Client: The target is a bacterial cupin domain-containing protein, with this sequence: MTDEPTKKPSLIRARERGPEHSMSHPFNPHSLVHGHLLGMATGLERIGVNLIRVPPGKESFIYHRHYGEEEFLYILNGRGIAEIGDESFEVGPGDFMGFPVPSVAHHLKNPFEEDLVYLSCGEKKPTEIAEFPRLGKTMVRAGEQVSLFATSAAEAFPGLEKLK

The starting nanobody, numbered sequentially along its chain, is: QVQLVETGGGLVQAGGSLRLSCAASGNSISLYDMGWYRQAPGKQRELVAAIAANGIINYADSVQGRFTISRDNAKNAVYLQMNSLTPEDTAVYFCNAVNAGTFSAHDLTPYWGQGTQVTVSS

The predicted pose of the binder on its target:
Amino acid sequence: MTDEPTKKPSLIRARERGPEHSMSHPFNPHSLVHGHLLGMATGLERIGVNLIRVPPGKESFIYHRHYGEEEFLYILNGRGIAEIGDESFEVGPGDFMGFPVPSVAHHLKNPFEEDLVYLSCGEKKPTEIAEFPRLGKTMVRAGEQVSLFATSAAEAFPGLEKLK
Amino acid sequence: QVQLVETGGGLVQAGGSLRLSCAASGNSISLYDMGWYRQAPGKQRELVAAIAANGIINYADSVQGRFTISRDNAKNAVYLQMNSLTPEDTAVYFCNAVNAGTFSAHDLTPYWGQGTQVTVSS
């Protein structure tokens, strides 16, 4: 693989971050984030660290749970609604959300009138399993392949059935 | 998951123009945030222009009005039209792709091309 050797800084000053990237999740029509890919810019490969801005009326990516990558969010500015399992919480500056694995399903939305700004952090692994419960889909990333399966197609391994 | 190859670099006189191309293979870029970075000798790599899958475009202040990023998803390619070039635009230019089809904003995977040299003589 041809990641070119380049000198990457250890320090990125806030005033010098430059323009934002803009992204949306393809399965959520309300998803829109802008941000700075801080981990990428400083050469982090095992930890994802991104400064994310969700404009008023928009959402982050998608309601999901995951099994491999621990994740946390730290709110810097504005207000948001965090969905965590079946509950919703208003969140604001200084609030922290940590998601050990396997995670509860979670999502972050901005129904308010100011930008919601947060630090999105987590592990980056070559293999991951995530679920999109509202779509009934399971995502599997194995190396370079990302596949979706109907969650309902899963069968318990004999003798390992989980009580619900 | 995507390989990127830049072409179109070269030597140009100040005031001139160049068009950079980035050919993608291995996956469709239709859901990727695409961008151009540059790195001058002794300087940090900096984002010059980005174009989201949904068409939102952002430019660095230093190139606003002179550079135009575009994408052609049917050809799986991204372009950077560079006009009114100055010696300060001399750098290696890198195509960048970030997959926006994941589940969370922490798990963005960048892909980079090898870079193409642009040299603007005075």

Consultant: All structures and binding effects here are computed, and it would take experiments to confirm them.

Client: What does F103T, in the binder's CDR3, do?

Consultant: Predicted affinity is lower, so the starting design remains the parent. F103 lies against the target's H64, H66, E128, A130, F132 and M139, and its backbone hydrogen-bonds to H64. The small, polar threonine only grazes M139. The pose also shifts, costing framework packing against the target's P9, P19 and H21. A large ring may suit this position, though the shift makes the cause hard to isolate.

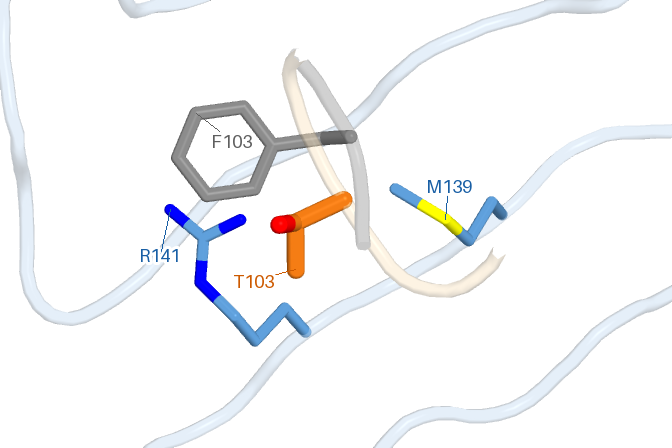
F103T near target M139 and R141, with the old binder laid onto the new pose, the old side chain gray, the new one orange and target residues blue. Each close-up shows one of several predicted models, with close polar atoms joined by dashes; some don't hold up in repeat predictions, and the text doesn't count them.

Client: What about A52L in CDR2?

Consultant: This variant is predicted to bind more tightly and becomes the parent. Alanine reaches only the target's S22, while leucine extends along S22, M23 and S24. The pose shifts, and binder D33 gains hydrogen bonds to the side chain and backbone of target S24, while binder Y37 lets go of target H21. The larger nonpolar side chain probably covers this stretch better, and the new hydrogen bonds may contribute.

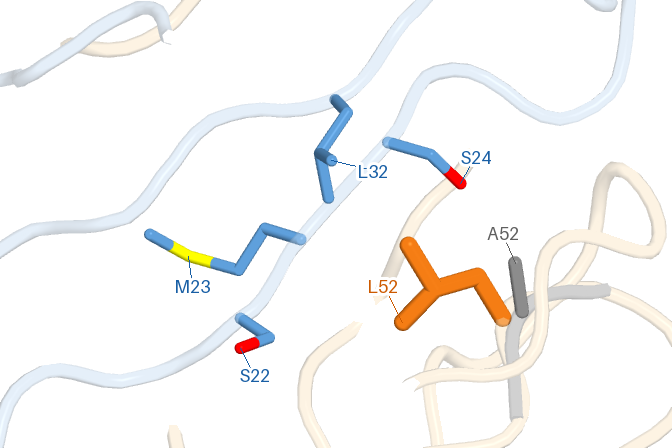
A52L beside target S22, M23, S24 and L32, with the old binder laid onto the new pose.

Client: With L52 in place, how does V98I in CDR3 fare?

Consultant: Predicted binding is unchanged, and the parent keeps valine. Both side chains rest against the target's H21 and M23. Isoleucine's extra carbon finds no new partner, which suggests that valine already covers the available surface.

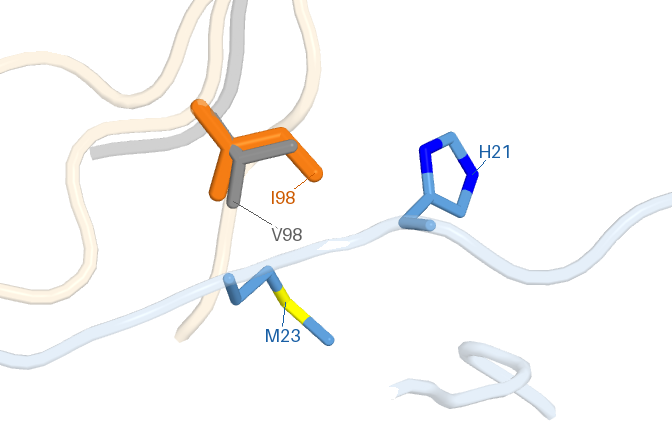
V98I next to target H21 and M23.

Client: And N54T, in CDR2?

Consultant: The mutant is predicted to bind more weakly, so N54 stays. Asparagine nestles against the target's S24, P26 and P29 and hydrogen-bonds to the backbone of N28 and S31. Threonine retains just a light touch on S24, and binder D33, L52 and A53 lose packing too. Although polar, threonine is shorter and branched, and probably cannot reach the backbone groups that the amide engages.

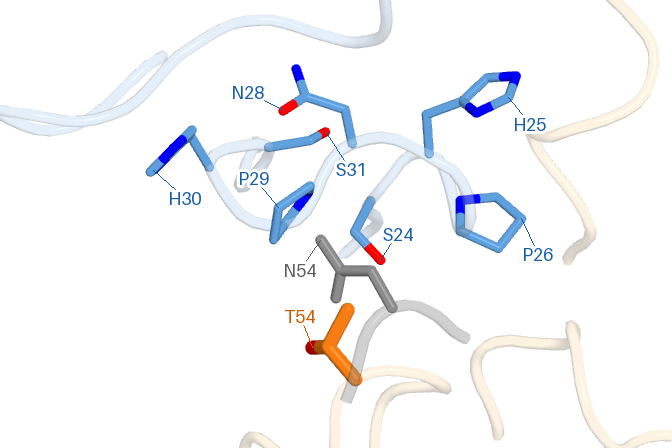
N54T beside the target stretch from S24 to S31.

Client: What happens with F103Y?

Consultant: Predicted affinity is about the same, and the mutation is not kept. In this parent, F103 meets the target's H66, E128, A130, M139 and R141, whereas tyrosine only brushes M139. The contacts don't explain why that loss costs so little, and they caution against blaming threonine's result on lost packing alone.

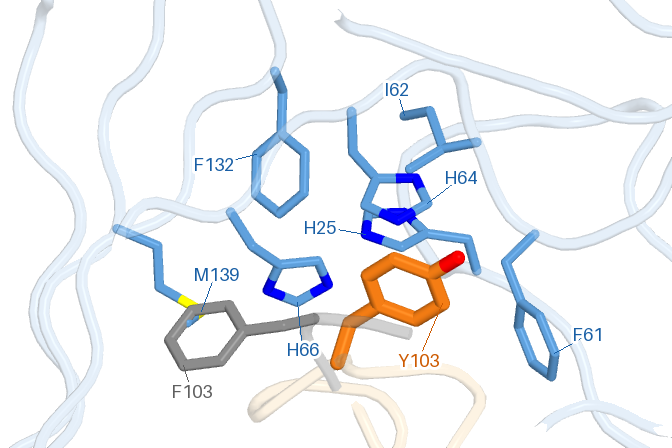
F103Y among target H25, F61, H64, H66, F132 and M139.

Client: How about A53I in CDR2?

Consultant: It makes no real difference to predicted binding, so alanine remains. Either residue touches the target's P26, but with isoleucine, binder L31 and N54 lose their contact with that proline. The added bulk seems to redistribute packing without extending it.

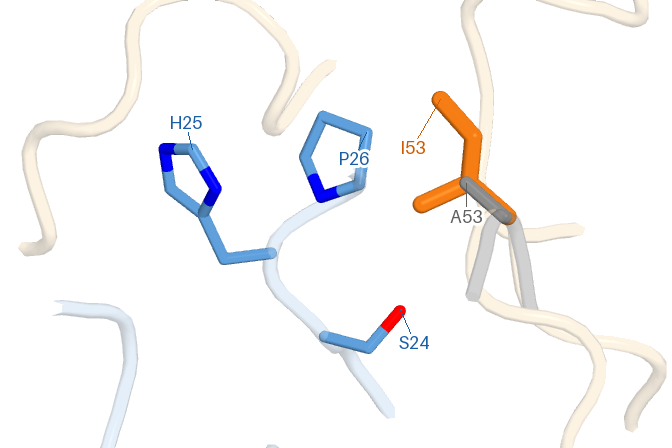
A53I near target S24, H25 and P26.

Client: What does L108V do in CDR3?

Consultant: The variant is predicted to bind about as tightly as the parent, which keeps leucine. Valine reaches the same hydrophobic target residues, M23, L37 and F61, so this patch apparently accepts a smaller nonpolar side chain. Binder S104 and H106 gain hydrogen bonds, without a net predicted benefit.

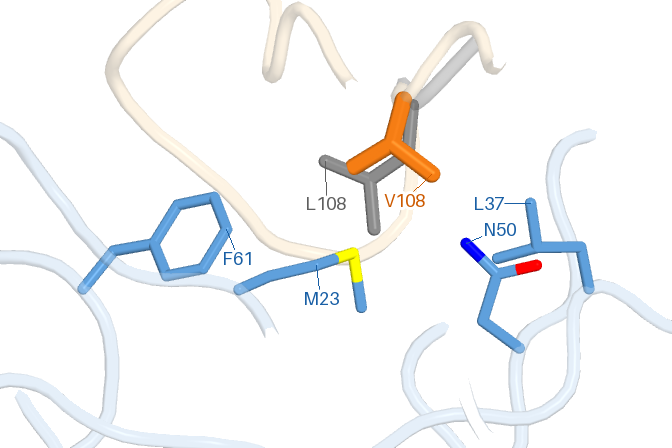
L108V with target M23, L37, N50 and F61.

Client: And T102S, in the same loop?

Consultant: Predicted binding is unchanged, and T102 stays. Threonine only skims the target's H25, while serine settles against H25 and P26. Threonine's methyl group appears dispensable, and the closer fit seems to add little.

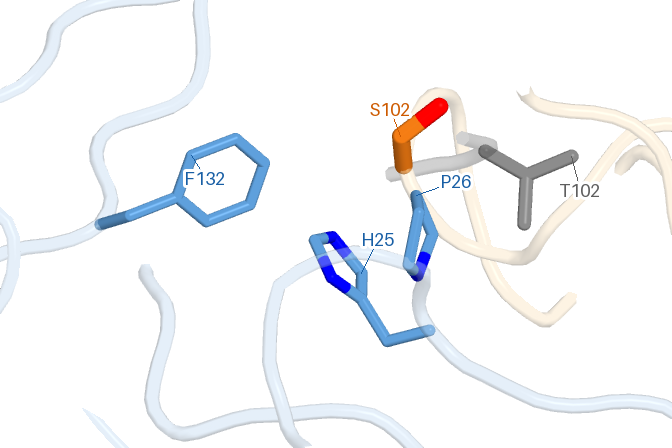
T102S near target H25, P26 and F132.

Client: What comes of S104V?

Consultant: Predicted affinity holds level, so the parent keeps serine. S104 sits at the fringe of the target's H64, H66 and E71. Valine makes firmer contact with H64 and F132, but neighboring binder F103 loses target A130 and M139. One patch of packing may simply be traded for another.

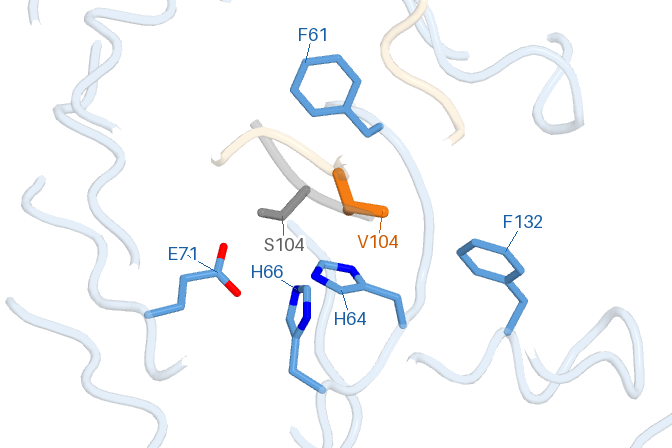
S104V among target F61, H64, H66, E71 and F132.

Client: What if CDR3 takes a negative charge, with A105D?

Consultant: Predicted binding is essentially unchanged, and alanine is retained. A105 hydrogen-bonds through its backbone to the target's N50 and touches I52 and F61. Aspartate preserves the N50 bond and the F61 contact, loses I52, and comes close to the like-charged target E71. Repulsion might be expected there, but no net penalty appears.

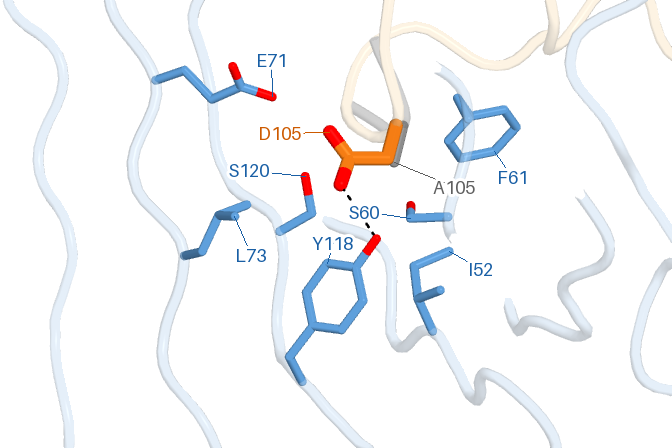
A105D near target I52, F61, E71 and S120.

Client: And a positive charge, with A105K?

Consultant: This too leaves predicted affinity about where it was, and it is not carried forward. Lysine keeps the target's N50 and F61, loses I52, hydrogen-bonds to H64 and forms a salt bridge with E71. Meanwhile, binder D107 swaps its salt bridge from target R141 to K124. Since opposite charges fare alike, pairing with E71 from here seems to matter little, perhaps because burying a charge costs about what the pair returns.

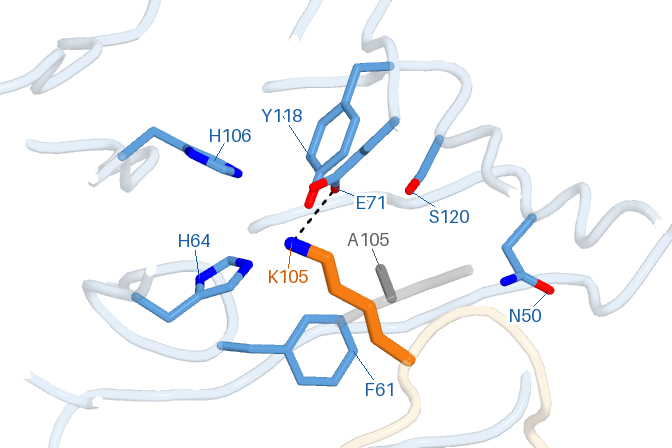
A105K near target N50, F61, H64 and E71.

Client: What about N58E in CDR2?

Consultant: Predicted binding is improved, and this becomes the parent, carrying both L52 and E58. Asparagine makes only glancing contact with the target's S22 and H34. Glutamate hydrogen-bonds to both and lies against L32. Its extra length probably brings the carboxylate within reach of the serine hydroxyl and histidine ring. Contacts change elsewhere too, including a new backbone hydrogen bond from binder G101 to target H25, so the gain may not be wholly local.

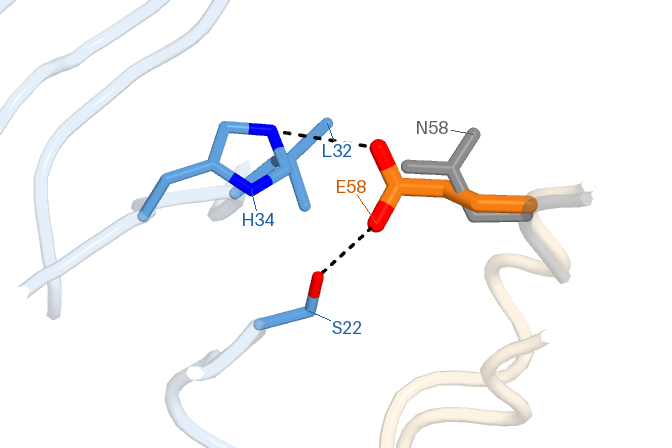
N58E with target S22, L32 and H34.

Client: How does A105H do on that parent?

Consultant: There is no appreciable change in predicted affinity, so alanine stays. Histidine keeps the contact with the target's F61 and adds H64, but the backbone hydrogen bond to N50 disappears. These changes may offset each other, and the position again looks permissive.

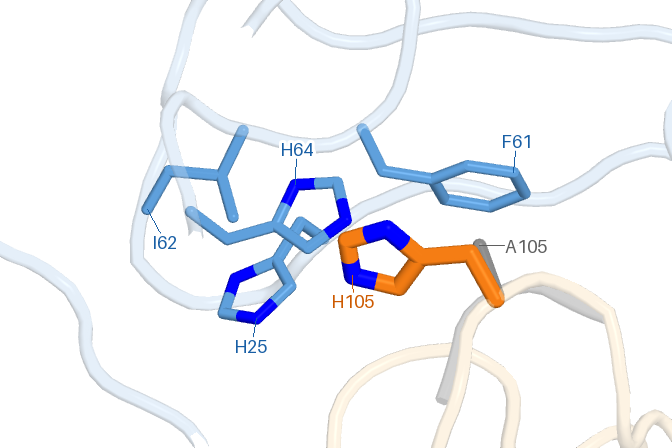
A105H near target H25, F61, I62 and H64.

Client: And F103Y, now that E58 is present?

Consultant: It is predicted to bind much as the parent does, and phenylalanine remains. F103 now leans on the target's R141 and V146, while tyrosine lies against F132 and M139. The ring's partners vary between models, suggesting that an aromatic residue is accommodated without one fixed pocket.

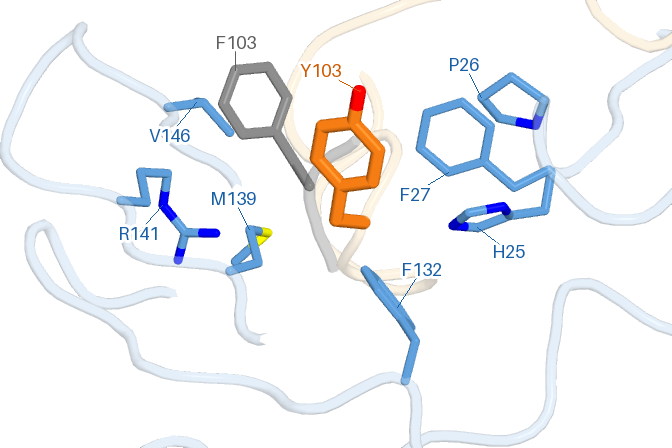
F103Y among target H25, P26, F132, M139, R141 and V146.

Client: What does N54G do?

Consultant: Predicted binding is reduced, so the parent keeps asparagine. With no side chain, glycine gives up the hydrogen bonds to the backbone of target N28 and S31 and the packing with P26 and P29, leaving faint contact with S24. Binder E58 also loses target L32. Together with N54T, this suggests that the loop needs both the reach and the amide of asparagine.

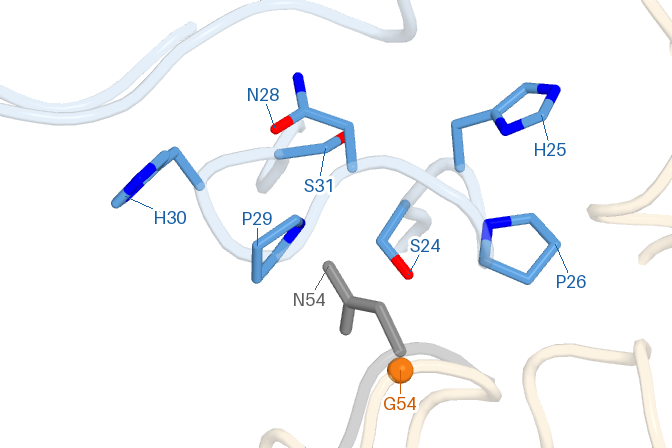
N54G beside the target stretch from S24 to S31.

Client: And T102S on this parent?

Consultant: Predicted affinity is unchanged, and threonine stays. T102 has only marginal contact with the target's P26, M139 and V146, and serine has no consistent partner. Binder F103 picks up target H66, E128 and A130, to no net effect. Position 102 appears to contribute little with either side chain.

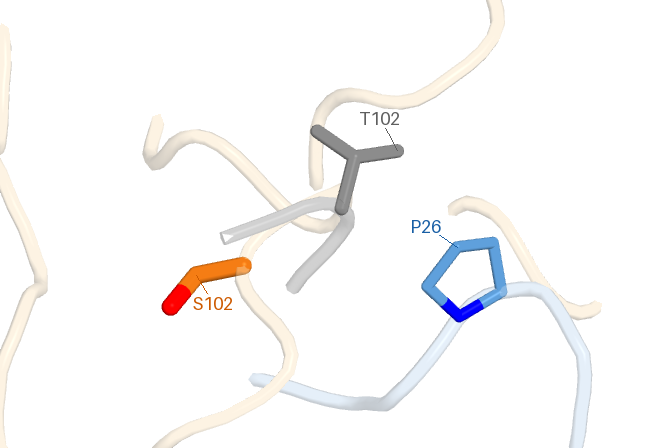
T102S near target P26.

Client: Which design comes out best overall?

Consultant: The one carrying A52L and N58E. It is predicted to bind far more tightly than the starting nanobody, and its modelled interface is confident. Its sequence is: QVQLVETGGGLVQAGGSLRLSCAASGNSISLYDMGWYRQAPGKQRELVAAILANGIIEYADSVQGRFTISRDNAKNAVYLQMNSLTPEDTAVYFCNAVNAGTFSAHDLTPYWGQGTQVTVSS

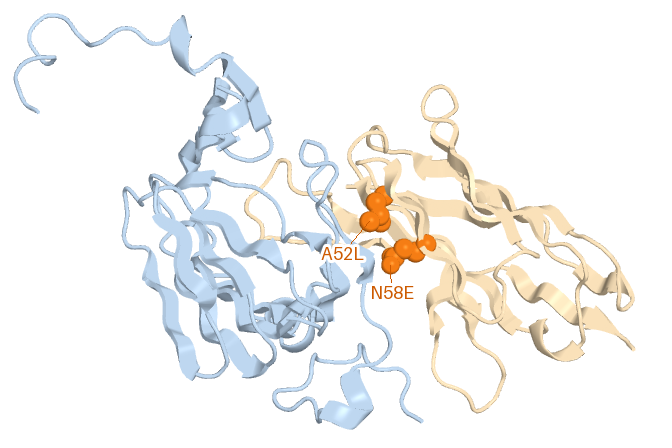
The final complex, with the target pale blue, the binder pale orange and the side chains that differ from the start as orange spheres.

Client: So what does this target want from a binder?

Consultant: The predictions favor a close fit between CDR2 and the target's stretch from S22 to H34. That means a larger nonpolar residue, leucine, at binder position 52 against S22 and S24, asparagine at 54 to bond with the backbone of N28 and S31, and glutamate at 58 to reach S22 and H34.

In CDR3, they favor an aromatic residue at 103 and accept either aliphatic residue tried at 98 and 108, both near target M23. Binder H106 hydrogen-bonds to target E69 and the E123 backbone, D107 pairs with target K124, and D33 in CDR1 bonds to target S24. Those residues are never mutated, so their importance is inferred from contacts alone.

The changes to avoid are threonine or glycine at 54 and threonine at 103. Extra bulk at 53 or 104, a smaller residue at 102, and charge or a ring at 105 are tolerated but bring no predicted gain.